Engineer: The target is a VOC domain-containing protein: MRVRRITTNLPVADIDAARSFYTDYLGLSTEEFNLGWVARYTDPETGAHVQLVTGDATAPEDSAISVHVDDLDAAYEEAVRADYEIVHPLTVEKWGVRRFFVRAPDGTVINVVAHHH

The starting design is a 66-residue minibinder: SEEKKKKIVIELMRVMKEVFGRQAVLDFLNMNRGESYSVDISKLLKIIKGKNEEAYEQLLTFIENV

Co-folded model of the target and the binder:
């Protein structure tokens, strides 16, 4: 499998309270969006970014990391062959993606996703 | 009207969360890193309409008045 992009969903208690560390110390100065429960901070020059997520929806079965891959079928077959735990089966979701969730050996849930055409 | 597009996308994501839940919004945001909002709006409107026609009509009214 080849990963094209990794996006982290960092759980925080309060986005407003957490914001200045990411915008000021880390220099992720652009707030691309803030929906109240999720916000993305990006460095406009490097493209480095994080998403801050609130609430208990980031608790056990939410993905902590999303990875965008080019060949989702190959990624799924490799995960099954390696006997990794499939937390959510390979599914075409109504909102226009295909994805599965796999649990990493450290317990982290990874969303492996691609556009659905 | 970049400001208008941002308002539309924010409202669209609020409706997506209501109709499909948080993970649907996270999937969309992860696939569309800040540059593809206008490309996928009509597709998302169709998906919302298929699930909840009242939410779709309210969203169209919002878009017309933004």
């Amino acid at each position: 499998m080849r990963v094209r992009r990794i996006t982290t969903n960092l759980p925080v208690a309060d986005i407003d309270a957490a914001r200045s560390f990411y915008t000021d110390y880390l220099g992720l100065s652009t707030e691309e969006f803030n929906l109240g429960w999720v916000a993305r901070y990006t460095d406009p020059e490097t493209g480095a970014h994080v998403q801050l997520v609130t609430g208990d929806a980031t608790a056990p079965e939410d993905s902590a990391i999303s990875v965008h891959v080019d060949d989702l079928d190959a990624a799924y077959e490799e995960a099954v062959r390696a006997d990794y735990e499939i937390v959510h089966p390979l599914t075409v979701e109504k909102w226009g993606v295909r994805r599965f969730f796999v649990r990493a050996p450290d317990g982290t849930v990874i969303n492996v996703v691609a556009h659905h055409h | 009207s970049e400001e208008k597009k941002k308002k539309i996308v924010i409202e669209l994501m609020r409706v997506m969360k209501e109709v499909f839940g948080r993970q649907a919004v996270l999937d969309f945001l992860n696939m569309n890193r800040g540059e593809s909002y206008s490309v996928d709006i009509s597709k998302l409107l169709k998906i919302i309409k298929g699930k909840n026609e009242e939410a779709y009509e309210q969203l169209l009214t919002f878009i017309e008045n933004v």

Where do they meet?

Analyst: The binder's second helix lies across target strands bearing Arg5, Arg40, His68 and Arg99, between the target's loop residues Trp37 and Trp95. Its first and third helices also reach those loops. All structures and outcomes here are computed rather than measured, with binding predicted from a model's interface score.

Engineer: The first step pairs two binder mutations, Val25Leu and Arg33Ala. What happens?

Analyst: The pair is predicted to be neutral. In the second helix, leucine rests on target Trp37 as valine does. In the following loop, alanine loses the salt bridge to target Glu32 but hydrogen-bonds to target Arg5 through its backbone. The start remains the incumbent, our best design so far.

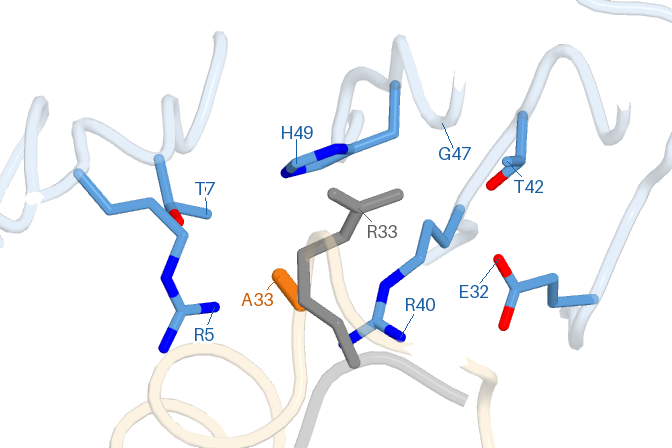
Arg33Ala near target Arg5, Glu32 and Arg40, with the old side chain gray, the new orange and target residues blue. Throughout, dashed lines are the polar contacts of just the one model drawn; only those that persist from model to model count as bonds in the text.

Engineer: What about Ile47Phe, in the third helix?

Analyst: Neutral by the score. Both side chains lie against target Lys94 and Trp95, so the aromatic ring apparently adds little.

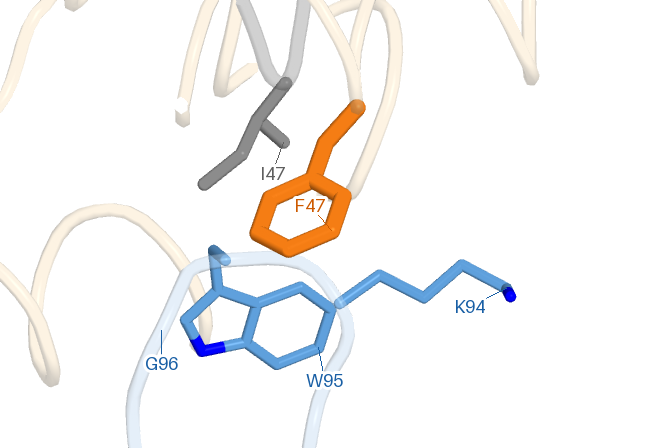
Ile47Phe beside target Lys94 and Trp95.

Engineer: And Met31Ala, ending the second helix?

Analyst: The predicted effect is negligible. Methionine covers a target patch including His68, Val97 and Val113, which alanine only grazes. That packing seems dispensable.

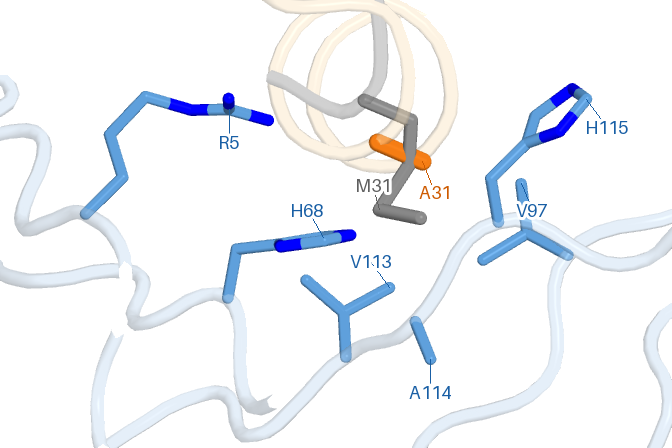
Met31Ala near target His68, Val97 and Val113.

Engineer: How does Arg33Gln fare?

Analyst: About level with the incumbent. Glutamine keeps only a contact with target Arg5. Arginine pairs with target Glu32 but also sits near the positive target Arg40, so attraction and repulsion may offset each other.

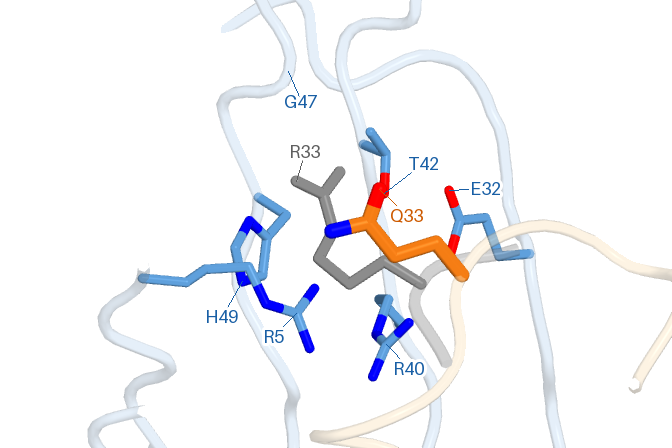
Arg33Gln among target Arg5, Glu32 and Arg40.

Engineer: And the shorter amide, Arg33Asn?

Analyst: Also predicted to be neutral. Hydrogen bonds to target Arg5 and Arg40 replace arginine's interactions, without evident gain.

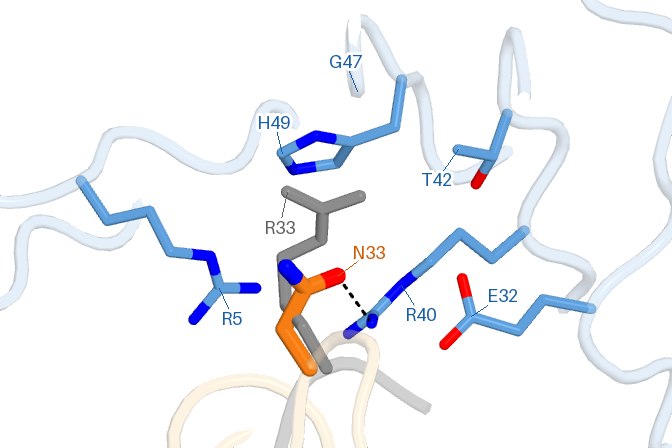
Arg33Asn with target Arg5, Arg40 and His49.

Engineer: What does Gln23Asn do in the second helix?

Analyst: The score hardly moves. Either amide reaches target Phe101, which may be why shortening is tolerated.

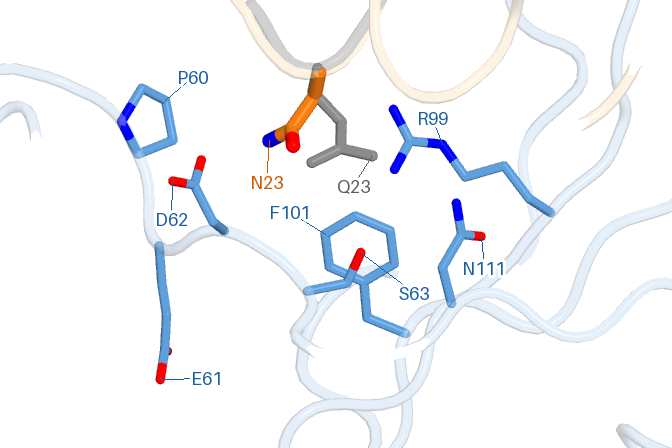
Gln23Asn near target Asp62, Ser63 and Phe101.

Engineer: Next door, Arg22Gln?

Analyst: It is predicted to be neutral. Glutamine stays against target Trp37 but drops arginine's hydrogen bond to the backbone of target Thr54, suggesting that bond brings little net benefit.

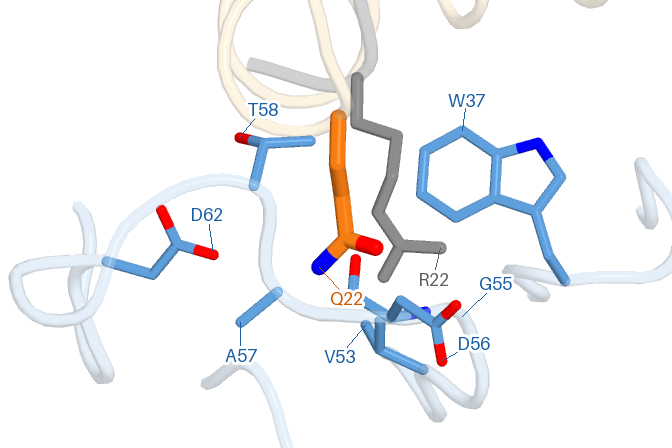
Arg22Gln beside target Trp37 and Asp56.

Engineer: What about Arg33Ala alone?

Analyst: No appreciable change is predicted. Alanine gives up the salt bridge and merely brushes target Arg5, Thr7, Arg40 and His49. A residue with many contacts can still be replaceable.

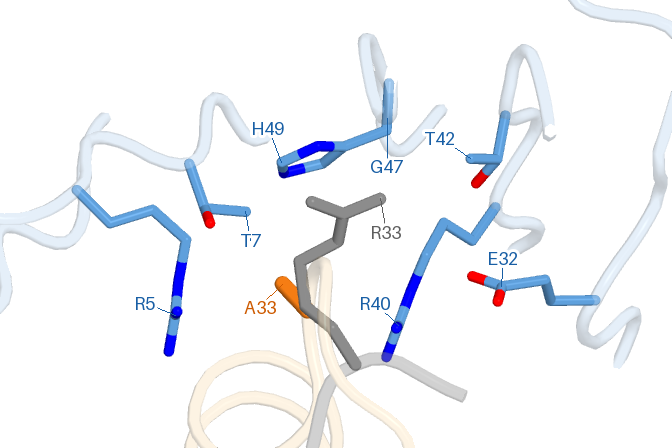
Arg33Ala near target Arg5, Thr7, Arg40 and His49.

Engineer: And Asp27Leu, midway along the second helix?

Analyst: It is predicted to be deleterious. Aspartate forms a salt bridge with target Arg99 and hydrogen bonds with target Trp95 and Asn111. Leucine's side chain can do neither, a plausible cause, though the mutant cannot be placed reliably enough to read its contacts.

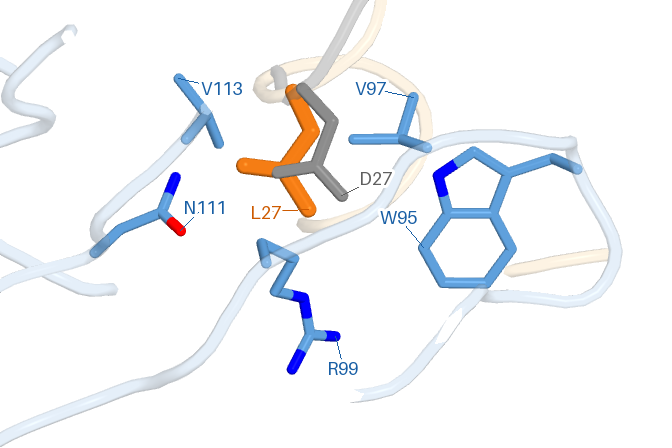
Asp27Leu with target Trp95, Arg99 and Asn111.

Engineer: How about Arg22Ala?

Analyst: This is superior by the score and becomes the incumbent. Alanine still touches target Trp37, while binder Lys17 gains a salt bridge to target Asp56 and binder Gln23 reaches target Asp62. Since glutamine also removes the charge without helping, small size probably matters, letting neighbours settle against the target.

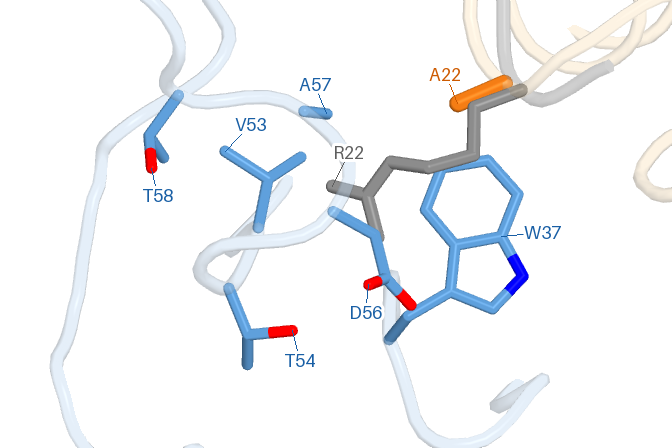
Arg22Ala near target Trp37, Thr54 and Asp56.

Engineer: On that background, Ile10Lys in the first helix?

Analyst: The predicted effect is positive, and the mutation is kept. Isoleucine has no consistent target contact, and lysine only skims target Asn34 and Leu35. Such light contact does not explain the gain.

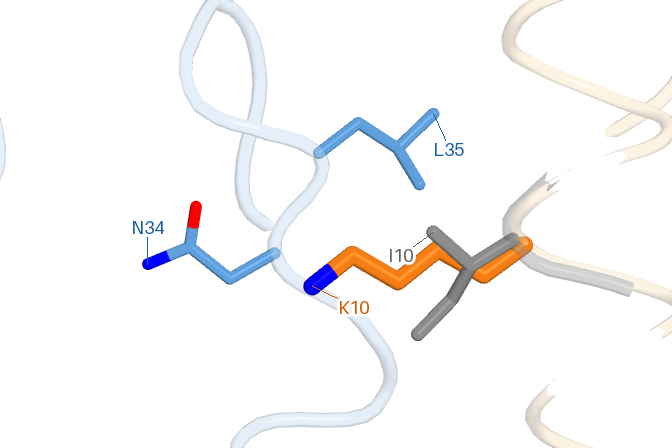
Ile10Lys beside target Asn34 and Leu35.

Engineer: The next step combines Val19Leu and Met31Glu. What follows?

Analyst: Together they are predicted to be beneficial, and both carry forward. Neither residue at binder position 19 steadily engages the target. Glutamate keeps touching target Val97 and trades methionine's broader packing for a hydrogen bond to target His68. A polar partner may suit that histidine, but other contacts shift too, and neither mutation can be credited alone.

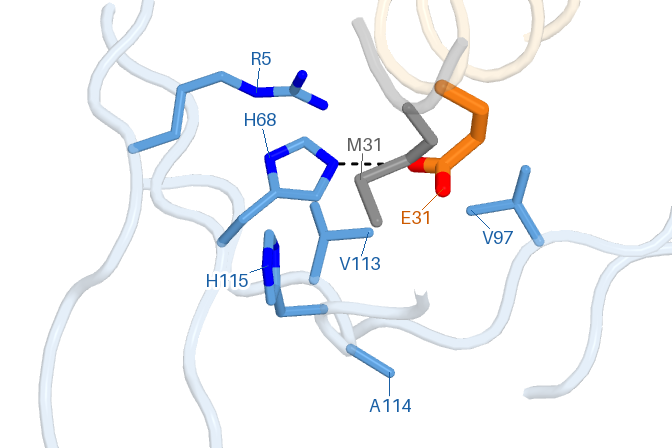
Met31Glu near target His68 and Val97.

Engineer: And Leu29Val with Arg33Lys?

Analyst: Neutral by the score, so neither is kept. In the second helix, valine preserves leucine's contact with target Phe33 and its backbone hydrogen bond to target Arg40. Lysine loses the bridge to target Glu32 and remains near the like-charged target Arg5.

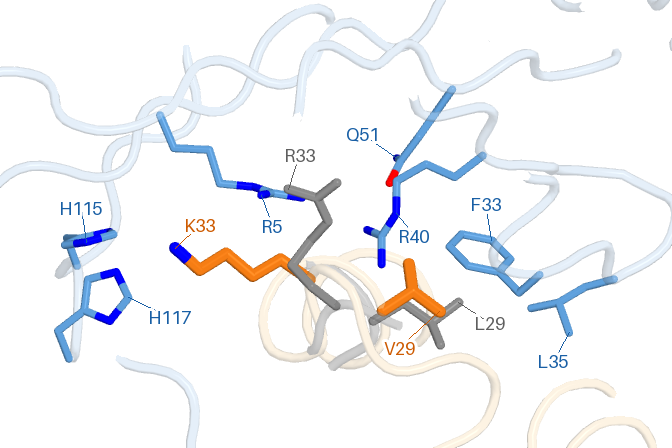
Leu29Val and Arg33Lys with target Arg5, Phe33 and Arg40.

Engineer: What does Asp27Ala do?

Analyst: Its predicted effect is strongly negative. Alanine retains contact with target Val97 but forfeits the salt bridge to target Arg99 and the hydrogen bond to target Trp95. With both small and large nonpolar replacements faring poorly, the carboxylate appears to be what counts.

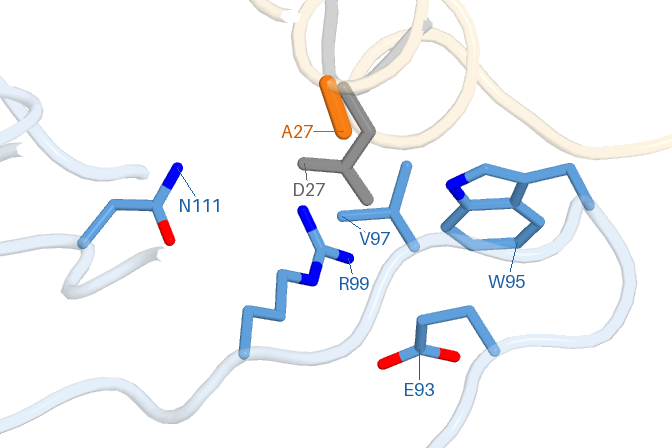
Asp27Ala among target Trp95, Val97 and Arg99.

Engineer: Met13His, in the first helix?

Analyst: It is predicted to be beneficial and joins the incumbent. Histidine lies on target Leu35, as methionine does. Elsewhere, binder Met16 and Phe20 regain contact with target Trp95 and Lys94, respectively. The gain may come from how the helix sits, since the local contact does not explain it.

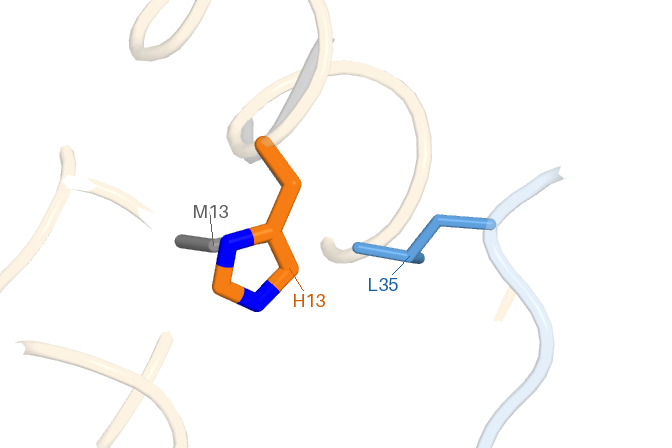
Met13His beside target Leu35.

Engineer: And Leu59Ser, in the fourth helix?

Analyst: The prediction is essentially unchanged, so leucine stays. Neither residue has a lasting contact with the target.

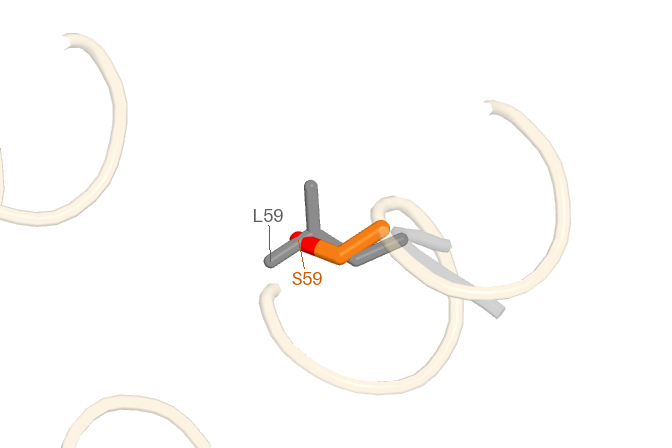
Leu59Ser, with no target residue close enough to draw.

Engineer: What about Ile47Pro?

Analyst: It is far inferior by the score. Proline still meets target Trp95, but binder Phe20 loses target Lys94, and binder Gln23 loses target Asp62 and Ser63. Proline lacks the backbone hydrogen-bond donor a helix uses, so it may distort the third helix where phenylalanine would not.

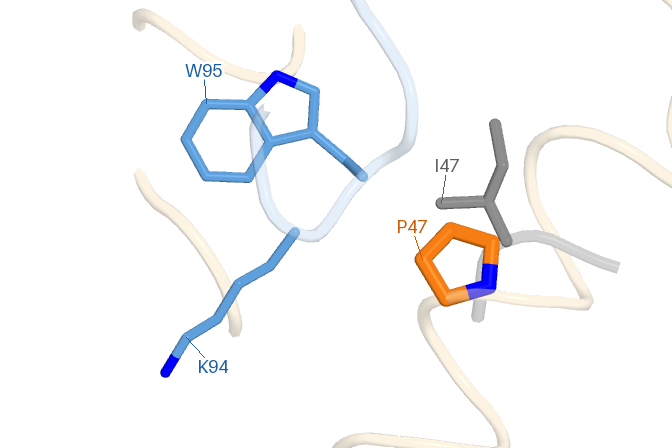
Ile47Pro beside target Lys94 and Trp95.

Engineer: How does Ala22Ile compare with the incumbent?

Analyst: It is predicted to be deleterious. Isoleucine reaches beyond target Trp37 to target Ala57 and Asp62, yet binder Lys17 and Gln23 lose their contacts with target Asp56 and Asp62. The added bulk seems to displace more useful neighbours.

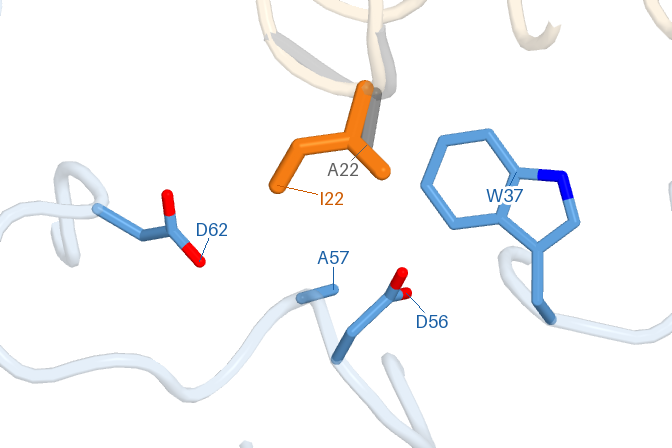
Ala22Ile near target Trp37, Ala57 and Asp62.

Engineer: And the reversion, Ala22Arg?

Analyst: The predicted effect is negative, so alanine stays. Arginine recovers its bond to the backbone of target Thr54 and adds a salt bridge to target Asp62. However, binder Met16, Lys17 and Phe20 lose contacts with target Trp95, Asp56 and Lys94, respectively, again suggesting crowding.

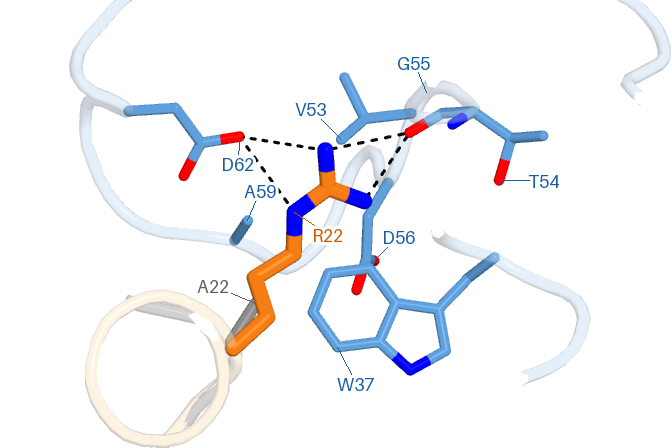
Ala22Arg with target Trp37, Thr54, Asp56 and Asp62.

Engineer: Which design is best overall?

Analyst: The one carrying Ile10Lys, Met13His, Val19Leu, Arg22Ala and Met31Glu. It is far superior to the start by the score, with a confidently predicted interface. Its sequence is: SEEKKKKIVKELHRVMKELFGAQAVLDFLNENRGESYSVDISKLLKIIKGKNEEAYEQLLTFIENV

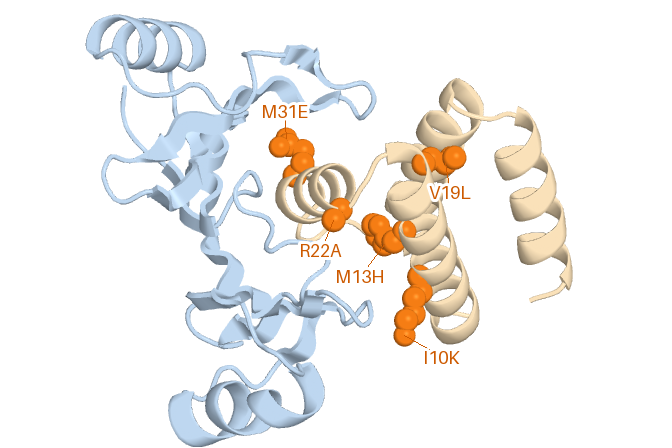
The final complex, with the target pale blue, the binder pale orange and side chains that differ from the start as orange spheres.

Engineer: So what does this target want from a binder?

Analyst: The predictions favor a helix with a polar centre and nonpolar flanks. At the centre, binder Asp27 pairs with target Arg99 and hydrogen-bonds to target Trp95 and Asn111. On one flank, binder Ala22, Val25 and Leu26 cover target Trp37. On the other, binder Met16, Phe20, Ala24 and Ile47 gather around target Trp95.

They also favor a small residue at binder position 22, apparently leaving room for binder Lys17 and Gln23 to reach target Asp56 and Asp62. Binder Lys10 and His13 are preferred beside target Leu35, while binder Leu19 and Glu31 are supported only as a pair. Binder position 33 accepts varied side chains, and position 47 takes isoleucine or phenylalanine. The changes to avoid, by these predictions, are nonpolar replacements for binder Asp27, proline at position 47, and bulk at position 22, even when it adds contacts of its own.